# Redesigning a three-helix minibinder against TusC

The site on TusC, a protein of the bacterial sulfur relay that modifies tRNA, poses a mixed chemical problem. Its centre is greasy, built from leucine, alanine and phenylalanine side chains on neighbouring helices, with a strand edge of valine and proline to one side. Threonine and tyrosine hydroxyls interrupt that surface, and acidic residues stand around it. A binder must cover the greasy part closely while giving the polar groups suitable partners.

Target, sulfur relay protein TusC from Methylomonas koyamae: MKSFLFVMRRPPHSGVGLAESLDALLTAAAFDQRVAVLWLDDGVLQLLAQQQPESLALKDTSAIFTALELYEVTELYLERESLQERGLVPEDLILPVRLVGRREINALIGGFAVAVPD

Starting design, a 92-residue minibinder: MDEEEIMERVKELWDKIMETLSEIRDILKKIEESSEEERPELEAEYYALLQQAAGYMREFKELLRKSPKIRERMLKKMIKYIEEYMEKEEEN

The predicted pose of the binder on its target:
């Protein structure tokens, strides 16, 4: 069994987004590999509810995270300091994540055989 | 099923899984661009595709349990796919 950590550093809609990472992520999950996700830096903004002035169309973001739940990808990590630096609290996020301190990020990443950037 | 039959079905399922994941990506983009009138039908299609992929993956996993040799071969294919994905990200 190999372990894969998908690292999300880019804000939503920034080139290769979470939807494109979903292909690689779900492919690894199809082989019963350990799969986790880590959000840090601007990547934490991917977990905010999408807000549009004329629409409450938040379902596309929810649909992607529904896929994570369906395929049992439950190890969801987020760097605590990335929230603090952006004036955010965990209650702002659309998914429950496990907060990890910045000092522990290198150890977390090193605990996986493969780290896949966004 | 003998190993030849397992390998043949596993390759077919790999292709079906990859195709279904591509369709899921496409429908998510359509949902993002959709009007409220269009969205319920698109969301129904999305959820059907999710169930379809889950079904293929379940059969895929069951077949791979029957042959560790085939599982190892397909694992190498998956790793190559992810490595190619990572090369794309490094270019950005």
């Amino acid at each position: 069994m190999k372990s894969f950590l998908f690292v999300m550093r880019r804000p939503p809609h920034s080139g290769v987004g979470l939807a494109e990472s979903l292909d690689a992520l779900l492919t690894a999950a199809a082989f019963d590999q350990r799969v986790a996700v880590l959000w840090l830096d601007d990547g934490v903004l991917q977990l905010l509810a999408q807000q549009q002035p004329e629409s409450l169309a938040l379902k596309d973001t929810s649909a992607i995270f529904t896929a994570l739940e369906l395929y049992e990808v439950t190890e969801l990590y987020l760097e605590r300091e990335s929230l603090q630096e952006r004036g955010l609290v965990p209650e702002d996020l659309i998914l429950p994540v496990r907060l990890v301190g910045r000092r522990e990020i290198n150890a977390l990443i090193g605990g996986f055989a493969v780290a896949v950037p966004d | 099923m003998d190993e030849e039959e397992i390998m043949e079905r596993v390759k077919e399922l790999w292709d079906k899984i990859m195709e279904t994941l591509s369709e899921i990506r496409d429908i998510l983009k359509k949902i993002e661009e959709s009007s409220e009138e269009e969205r319920p039908e698109l969301e129904a299609e999305y959820y059907a595709l999710l169930q379809q992929a889950a079904g293929y993956m379940r059969e895929f996993k069951e077949l791979l349990r029957k042959s560790p040799k085939i599982r190892e071969r397909m694992l190498k294919k998956m790793i190559k796919y992810i490595e190619e994905y990572m090369e794309k990200e490094e270019e950005n």

All the structures and binding effects described here are computed estimates, and only experiments could confirm them.

The starting design lays three helices on the target. From helix 1, Trp14 and Met18 pack on target Thr27, and Trp14 also reaches Phe31. From helix 2, Leu50 packs on target Ala67, and Met57 on Leu26, Ala30 and Tyr71. Helix 3 places Met78 and Ile82 against target Phe4, and Met86 against Val116 and Pro117. Each variant below is compared with the parent, the best design so far.

1. The first variant carries Leu21Trp/Lys61Phe/Leu75Val, one mutation on each helix, and is predicted to bind much worse than the parent. In the parent, Leu21 packs on target Asp23 and Leu26, Lys61 covers Ala30 and forms a salt bridge with Asp32, and Leu75 rests on Phe31 and Gln33. The variant's modelled pose is too uncertain to show what replaces these contacts. Valine's smaller surface against Phe31 may contribute, but the three mutations cannot be separated. The parent is unchanged.

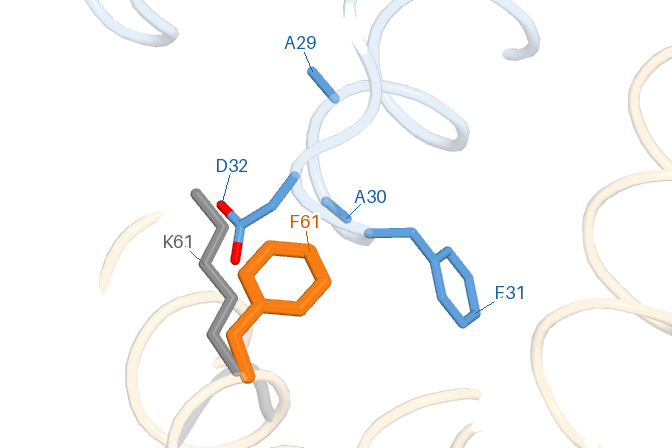
Close-up of Lys61Phe, with the variant laid onto the earlier design's pose: old side chain gray, new one orange, and target residues Ala29, Ala30, Phe31 and Asp32 blue. Each close-up shows one of several predicted models, with close polar atoms joined by dashes; some don't hold up in repeat predictions, and the text doesn't count them.

2. Next comes Glu43Tyr/Met78Tyr/Ile82Tyr, with the first mutation on helix 2 and the others on helix 3. This variant is predicted to bind worse. Glu43 has no lasting contact with the target, whereas Met78 packs on target Phe4, Thr27, Ala28 and Phe31, and Ile82 also packs on Phe4. The new contacts cannot be read reliably from the model. Perhaps two bulky rings with polar hydroxyls fit this greasy surface less well than methionine and isoleucine do. The parent stays in place.

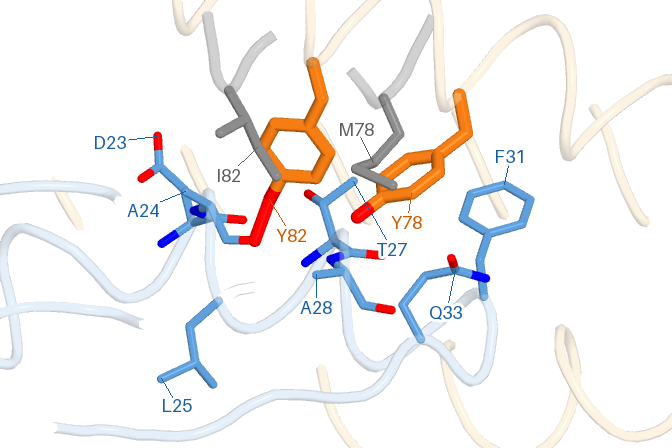
Close-up of Met78Tyr and Ile82Tyr, with target residues including Ala24, Thr27, Ala28 and Phe31.

3. Tyr46Leu/Lys61Leu/Leu64Phe changes three positions on helix 2, and the variant is predicted to bind much worse. In the parent, the Tyr46 side chain hydrogen-bonds to the backbone of target Ala63 and packs on that residue. Lys61 pairs with Asp32, and Leu64 packs on Phe31. The model does not settle on a trustworthy new arrangement. One likely cost is at position 46, since leucine has no polar group to replace tyrosine's hydrogen bond. None of the mutations is kept.

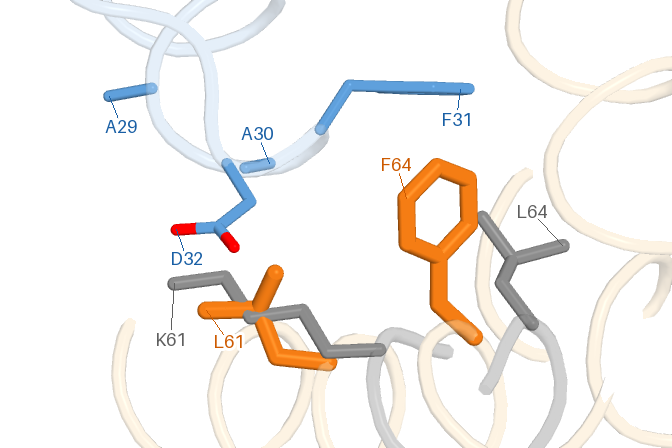
Close-up of Lys61Leu and Leu64Phe, with target residues Ala29, Ala30, Phe31 and Asp32.

4. With Arg71Met on helix 3 and Asn92Gln in the terminal loop, the variant is predicted to bind about as well as the parent. The Arg71 side chain hydrogen-bonds to the backbone of target Phe31; Met71 packs on Phe31 instead. Asn92 grazes target Arg10 and Val16, while Gln92 grazes only Val16. Elsewhere, binder Ala54 gains contact with Leu70, and Arg65 gains a salt bridge with Asp32. The new greasy contact at position 71 may offset the lost hydrogen bond. Neither mutation is carried forward.

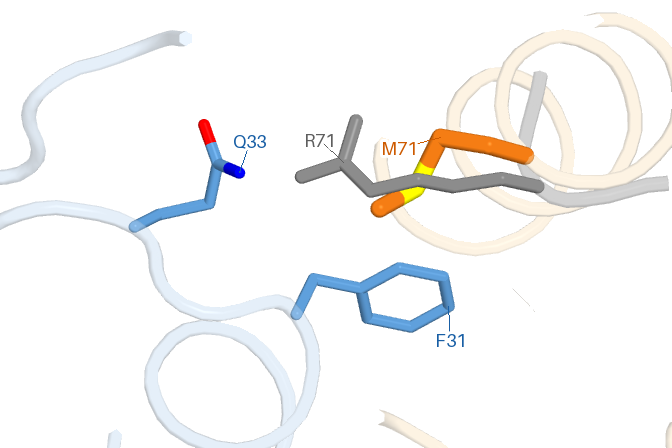
Close-up of Arg71Met, with target residues Phe31 and Gln33.

5. Glu43Phe/Lys61Gln/Glu89Met puts two mutations on helix 2 and one on helix 3, and this variant is predicted to bind better. Phe43 now packs on target Lys59. Gln61 gives up the salt bridge but hydrogen-bonds to Asp32 and to the backbone of Ala30. Met89 still packs on Val16 and Asp118, as Glu89 did, and plausibly benefits from no longer placing a negative charge beside Asp118. Two contacts elsewhere disappear, Leu28 with Ile64 and Tyr81 with Ala24. The shares of the three mutations are unknown, and all three enter the new parent.

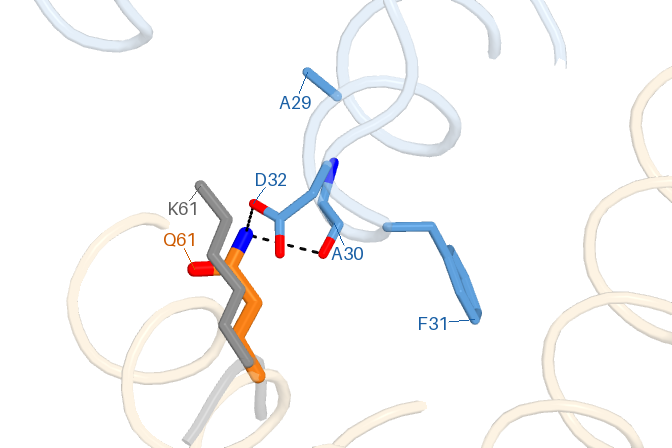
Close-up of Lys61Gln, with target residues Ala29, Ala30, Phe31 and Asp32.

6. Glu36Leu on helix 2 is paired with Met86Tyr on helix 3, and the variant is predicted to bind worse. Glu36 packs on target Ser55 but sits near Glu54, a like charge. Met86 packs on Val114, Val116 and Pro117. The variant's own contacts are not well enough defined to compare. Tyrosine's larger, more polar side chain may suit the valine and proline patch less well than methionine, although the pair leaves this untested. The parent from variant 5 remains.

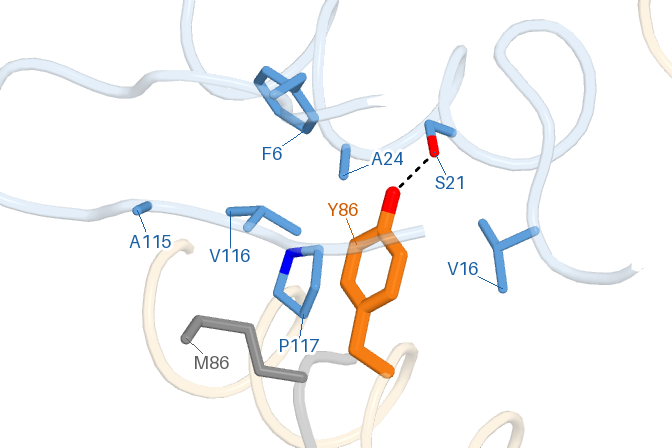
Close-up of Met86Tyr, with target residues including Val16, Ala115, Val116 and Pro117.

7. Leu21His/Phe43Gly/Gln61Leu gives a variant predicted to bind about the same as the parent. His21 packs on target Asp23, Leu26 and Thr27, and hydrogen-bonds to Thr27 and Tyr71. Gly43 loses the contact with Lys59, and Leu61 loses both hydrogen bonds, only skimming Ala30, Phe31 and Asp32. The backbones of Leu50 and Ala54 also let go of Tyr71, and Ala54 no longer packs there, while Met89 reaches Pro117. Histidine's polar contacts may balance losses elsewhere. These mutations are not adopted.

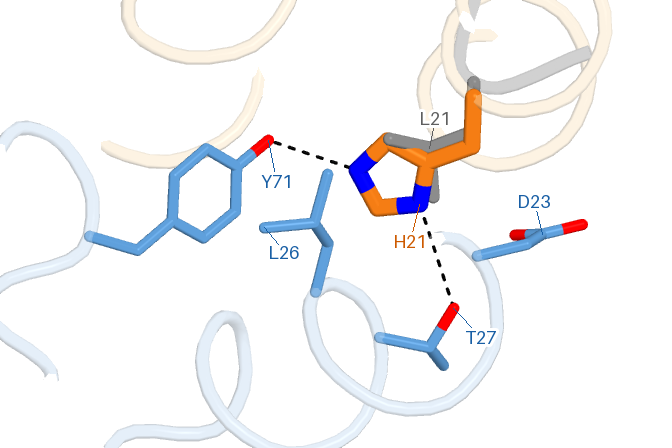
Close-up of Leu21His, with target residues Asp23, Leu26, Thr27 and Tyr71.

8. Arg39Glu/Tyr46Leu, both on helix 2, yields a variant predicted to bind worse. Arg39 packs on target Lys59 despite their like charges, and Glu39 makes no steady contact. Leu46 still packs on Ala63 but cannot replace tyrosine's hydrogen bond to that residue's backbone, a plausible part of the loss. Leu50 also gives up its contact with Leu70. The parent does not change.

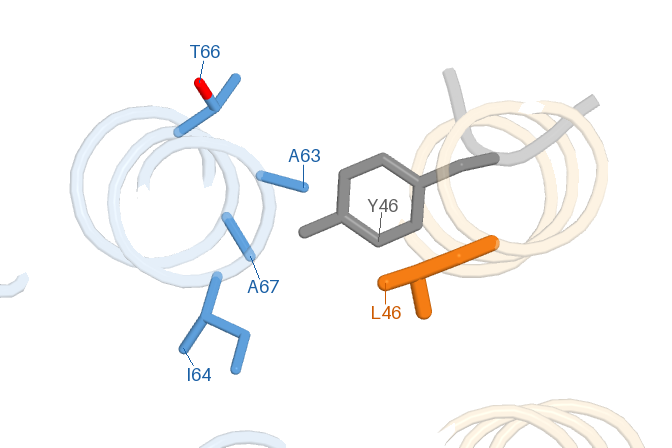
Close-up of Tyr46Leu, with target residues Ala63, Ile64, Thr66 and Ala67.

9. Leu28Tyr on helix 1 joins Leu75Ser and Met89Phe on helix 3, and the variant is predicted to bind worse. Tyr28 packs on target Ala19 as leucine did, and Phe89 keeps Val16 and Asp118. Ser75, however, merely brushes Phe31, where Leu75 packed; a small polar side chain is probably a poor cover for that ring. Tyr47, Ala54 and Met78 gain contacts with Ala63, Leu70 and Gln33 respectively, while Leu50 loses Leu70. The mutations are set aside.

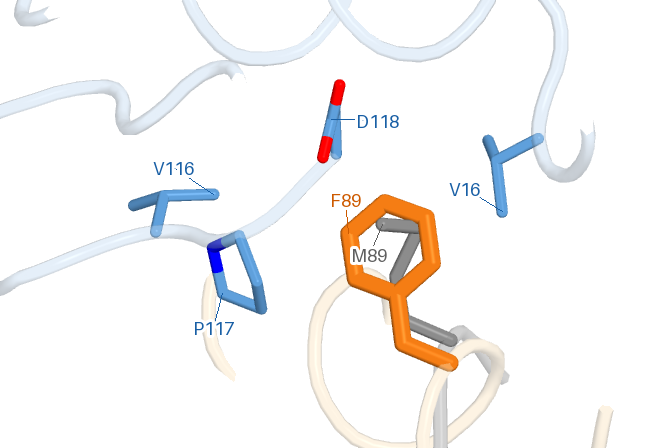
Close-up of Met89Phe, with target residues Val16, Val116, Pro117 and Asp118.

10. Arg25Glu on helix 1 and Leu50Glu on helix 2 give a variant predicted to bind worse. Arg25 forms a salt bridge with target Asp23. Leu50 packs on Ala67 and Leu70, and its backbone hydrogen-bonds to Tyr71. No dependable contacts can be assigned to the two glutamates. A negative charge would be expected to suit neither place, one beside an acid and the other on a greasy surface. The parent holds.

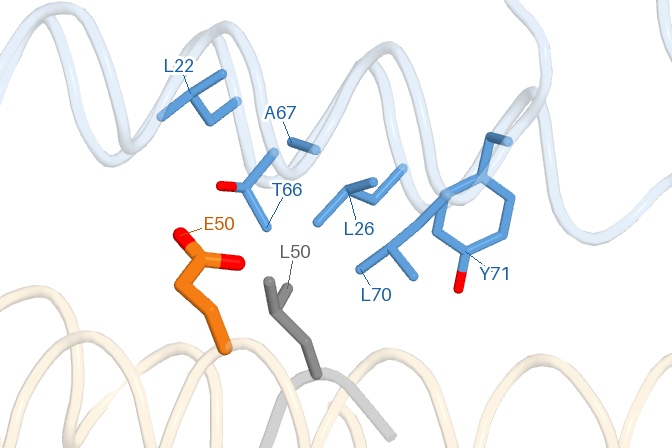
Close-up of Leu50Glu, with target residues including Leu26, Ala67, Leu70 and Tyr71.

11. The next variant combines Leu21His on helix 1 with Met57Ala on helix 2, and it is predicted to bind much better. His21 packs on target Leu26 and Thr27 and hydrogen-bonds to Thr27 and Tyr71. Ala57 retains Ala30 but gives up Leu26 and Tyr71. Tyr81 gains a hydrogen bond to Asp23, while the backbones of Leu50 and Ala54 lose theirs to Tyr71, and Arg71 loses its own to the Phe31 backbone. His21 made the same hydrogen bonds in variant 7 without an overall gain, so the contacts do not show which mutation matters more. Both join the parent.

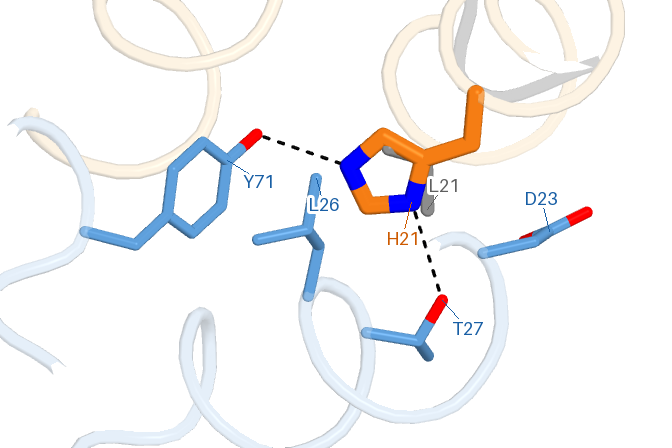
Close-up of Leu21His, with target residues Asp23, Leu26, Thr27 and Tyr71.

12. Tyr46Met/Leu64Phe, again on helix 2, produces a variant predicted to bind worse. Met46 packs on target Ala63 but lacks the hydrogen bond to its backbone, which probably costs something. Phe64 packs on Phe31 much as leucine did. New contacts appear from Phe43 to Asp60 and from Ala57 to Tyr71, and the Ala53 backbone hydrogen-bonds to Tyr71, yet these do not rescue the prediction. Tyr46 and Leu64 stay.

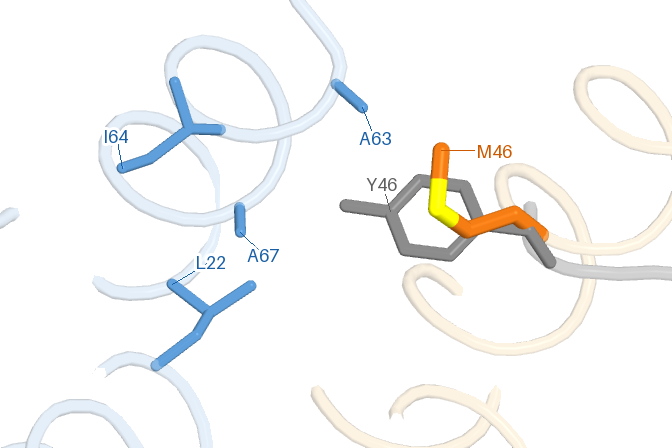
Close-up of Tyr46Met, with target residues Leu22, Ala63, Ile64 and Ala67.

13. Pro40Glu/Phe43Ile/Ala53Val places three mutations on helix 2, and the variant is predicted to bind worse. Position 40 has no steady target contact before or after. Phe43 packs on target Leu58, but Ile43, which lacks the aromatic ring, holds nothing; this is one possible cause. Val53 packs on Tyr71, where alanine made only slight contact, and His21 gains Asp23. The added contacts evidently do not compensate. The parent is retained.

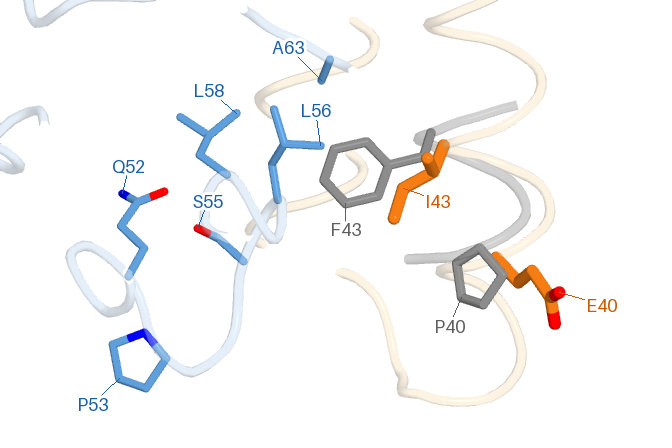
Close-up of Phe43Ile and Pro40Glu, with target residues including Ser55, Leu56, Leu58 and Ala63.

14. Ala54Pro/Tyr81Phe/Met89Lys changes helix 2 once and helix 3 twice, and this variant is predicted to bind worse. Pro54 loses target Leu70. Phe81 packs on Asp23, Ala24 and Thr27 but lacks tyrosine's hydrogen bond to Asp23, and Lys89 still packs on Asp118. Arg25 and Leu28 let go of Ala19, and Gln61 loses a hydrogen bond to the Ala29 backbone. Small gains by Arg39, Phe43 and Ala53 do not offset this. Proline's tendency to disrupt helices may contribute. Nothing is carried forward.

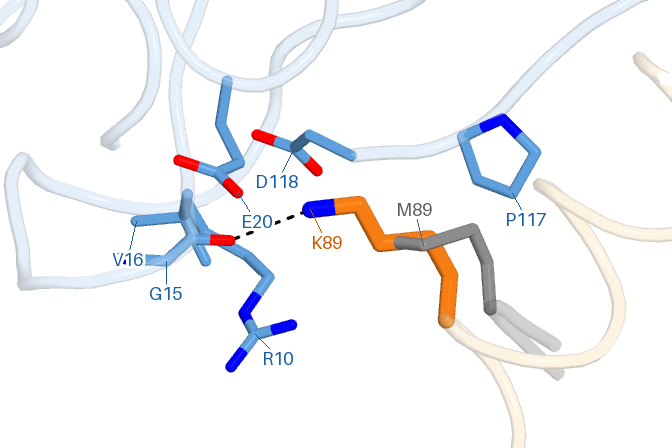
Close-up of Met89Lys, with target residues including Val16, Glu20, Pro117 and Asp118.

15. Tyr81Met/Met86Glu, both on helix 3, gives a variant predicted to bind worse. Met81 still packs on target Thr27 but cannot hydrogen-bond to Asp23, although His21 now does. Met86 packs on Val114, Val116 and Pro117, whereas Glu86 has only marginal contact with Val114 and Ala115. A charged side chain is likely a poor match for that greasy patch. The parent keeps Tyr81 and Met86.

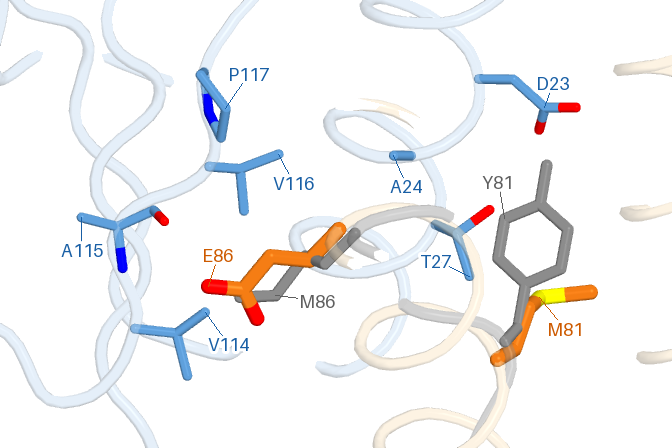
Close-up of Met86Glu and Tyr81Met, with target residues including Asp23, Thr27, Val114 and Val116.

16. Arg25Leu on helix 1 and Ala53Trp on helix 2 make a variant predicted to bind much worse. Leu25 keeps target Ala19 but loses Glu20 and the salt bridge with Asp23. Trp53 spreads over Leu26, Ala29, Ala30 and Tyr71, a reminder that more contact need not mean better predicted binding. His21 trades its hydrogen bonds to Thr27 and Tyr71 for one to Asp23, Arg65 loses Asp32, and Ile82 gains Ala28. Losing a positive charge beside two acids probably hurts. The parent stands.

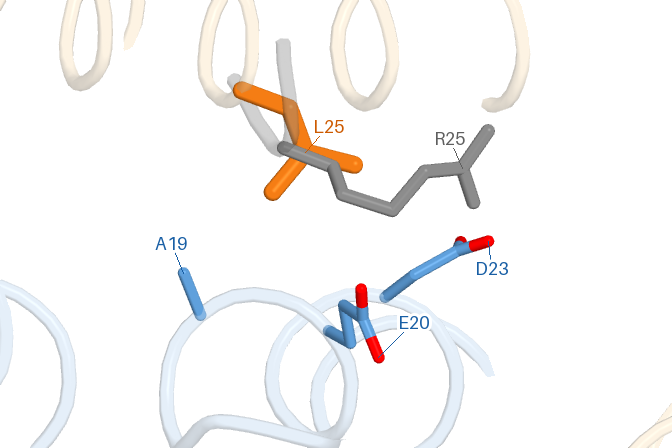
Close-up of Arg25Leu, with target residues Ala19, Glu20 and Asp23.

17. Ser22Thr on helix 1 with Ala53Val on helix 2 gives a variant predicted to bind much worse. Ser22 touches target Asp23 only lightly, and Thr22 does not hold it at all. Val53 gains packing on Tyr71. Tyr81 picks up Ala24 but loses its hydrogen bond to Asp23. That loss may matter, yet the contacts do not fully explain so large an effect from such modest changes. Both mutations are dropped.

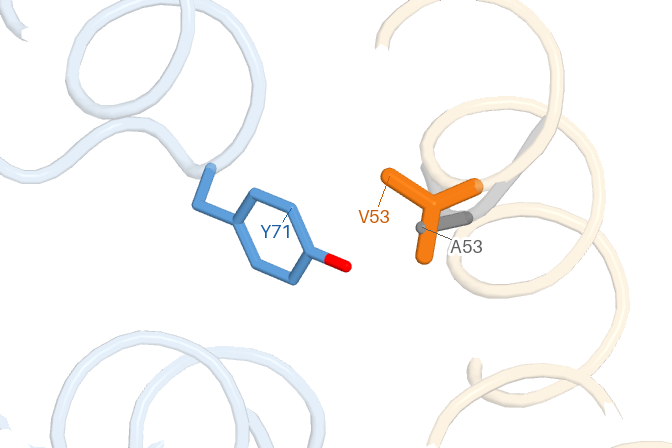
Close-up of Ala53Val, with target residue Tyr71.

18. In the next variant, Arg25Lys sits on helix 1 and Ala54Val on helix 2, and it is predicted to bind better. Lys25 still packs on target Ala19 and Glu20, now packs on Asp23 too, and forms salt bridges with both acids, where arginine paired only with Asp23. Val54 keeps Leu70 and adds Tyr71, as its larger greasy side chain might allow. Phe43 gains Ser62 and Thr66, and Tyr47 gains Leu70. The pair's effects are not separated, and both mutations enter the parent.

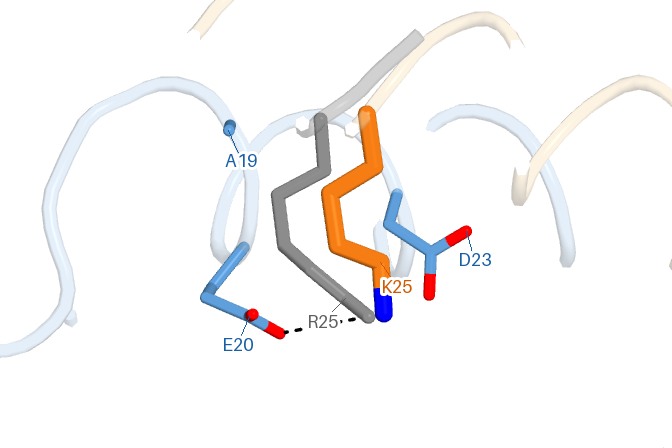
Close-up of Arg25Lys, with target residues Ala19, Glu20 and Asp23.

19. Tyr47Arg on helix 2 and Ile79Met on helix 3 give a variant predicted to bind about as well as the parent. Arg47 has only faint contact with target Thr66 and Leu70, on which tyrosine packed. Met79 keeps Lys2 and adds Phe4. Leu50 gains Tyr71 and Gln51 gains Leu70, while Tyr85 loses Ser21. These small gains and losses may cancel. Neither mutation is adopted.

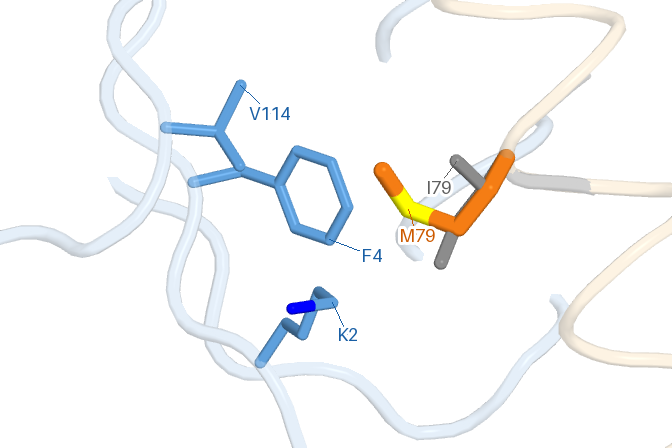
Close-up of Ile79Met, with target residues Lys2, Phe4 and Val114.

The best design overall is therefore variant 18, predicted to bind much better than the starting design. It carries Leu21His, Arg25Lys, Glu43Phe, Ala54Val, Met57Ala, Lys61Gln and Glu89Met.

Final design: MDEEEIMERVKELWDKIMETHSEIKDILKKIEESSEEERPELFAEYYALLQQAVGYAREFQELLRKSPKIRERMLKKMIKYIEEYMEKMEEN

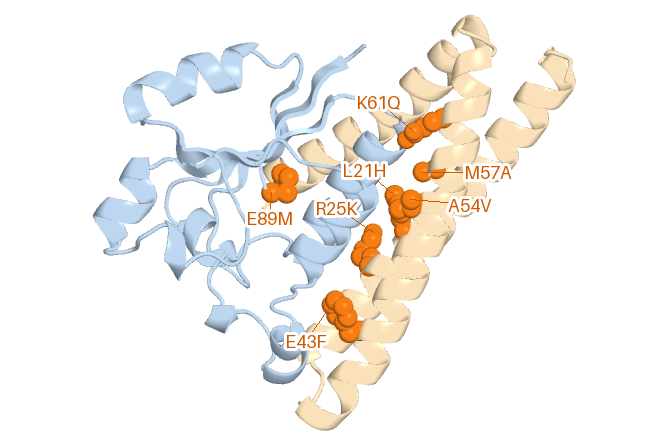
The whole final complex, with the target pale blue, the binder pale orange, and the side chains that differ from the start shown as orange spheres.

What does this target want from a binder? The predictions favor a greasy core with well-placed polar contacts around it. Leu50, Leu75, Met78, Ile82 and Met86 cover the target's hydrophobic surface, and every variant that replaces one of them scores worse in prediction, though always alongside other mutations. Polar or charged side chains look like a risk at these positions.

Around that core, the predictions favor particular partners. Position 25 seems to want a positive charge facing target Glu20 and Asp23: lysine appears in an improved variant, while glutamate and leucine appear in weaker ones. Tyr46 seems worth keeping for its hydrogen bond to the Ala63 backbone, since both leucine and methionine lose it. Tyr81 likewise offers Asp23 a hydrogen bond that phenylalanine and methionine cannot. His21 reaches Thr27 and Tyr71, but its clear predicted gain comes only together with Ala57.

Other preferences are less certain. Phenylalanine at 43, glutamine at 61 and methionine at 89 arrive together, and variant 7 loses the first two without a net predicted cost while adding His21. At 54, valine looks favorable and proline does not. Position 53 is best left as alanine, because valine and tryptophan both add contacts in variants predicted to bind worse. Positions 47, 71 and 79 appear more tolerant. Above all, contacts should be judged by their chemistry and fit, not by their number.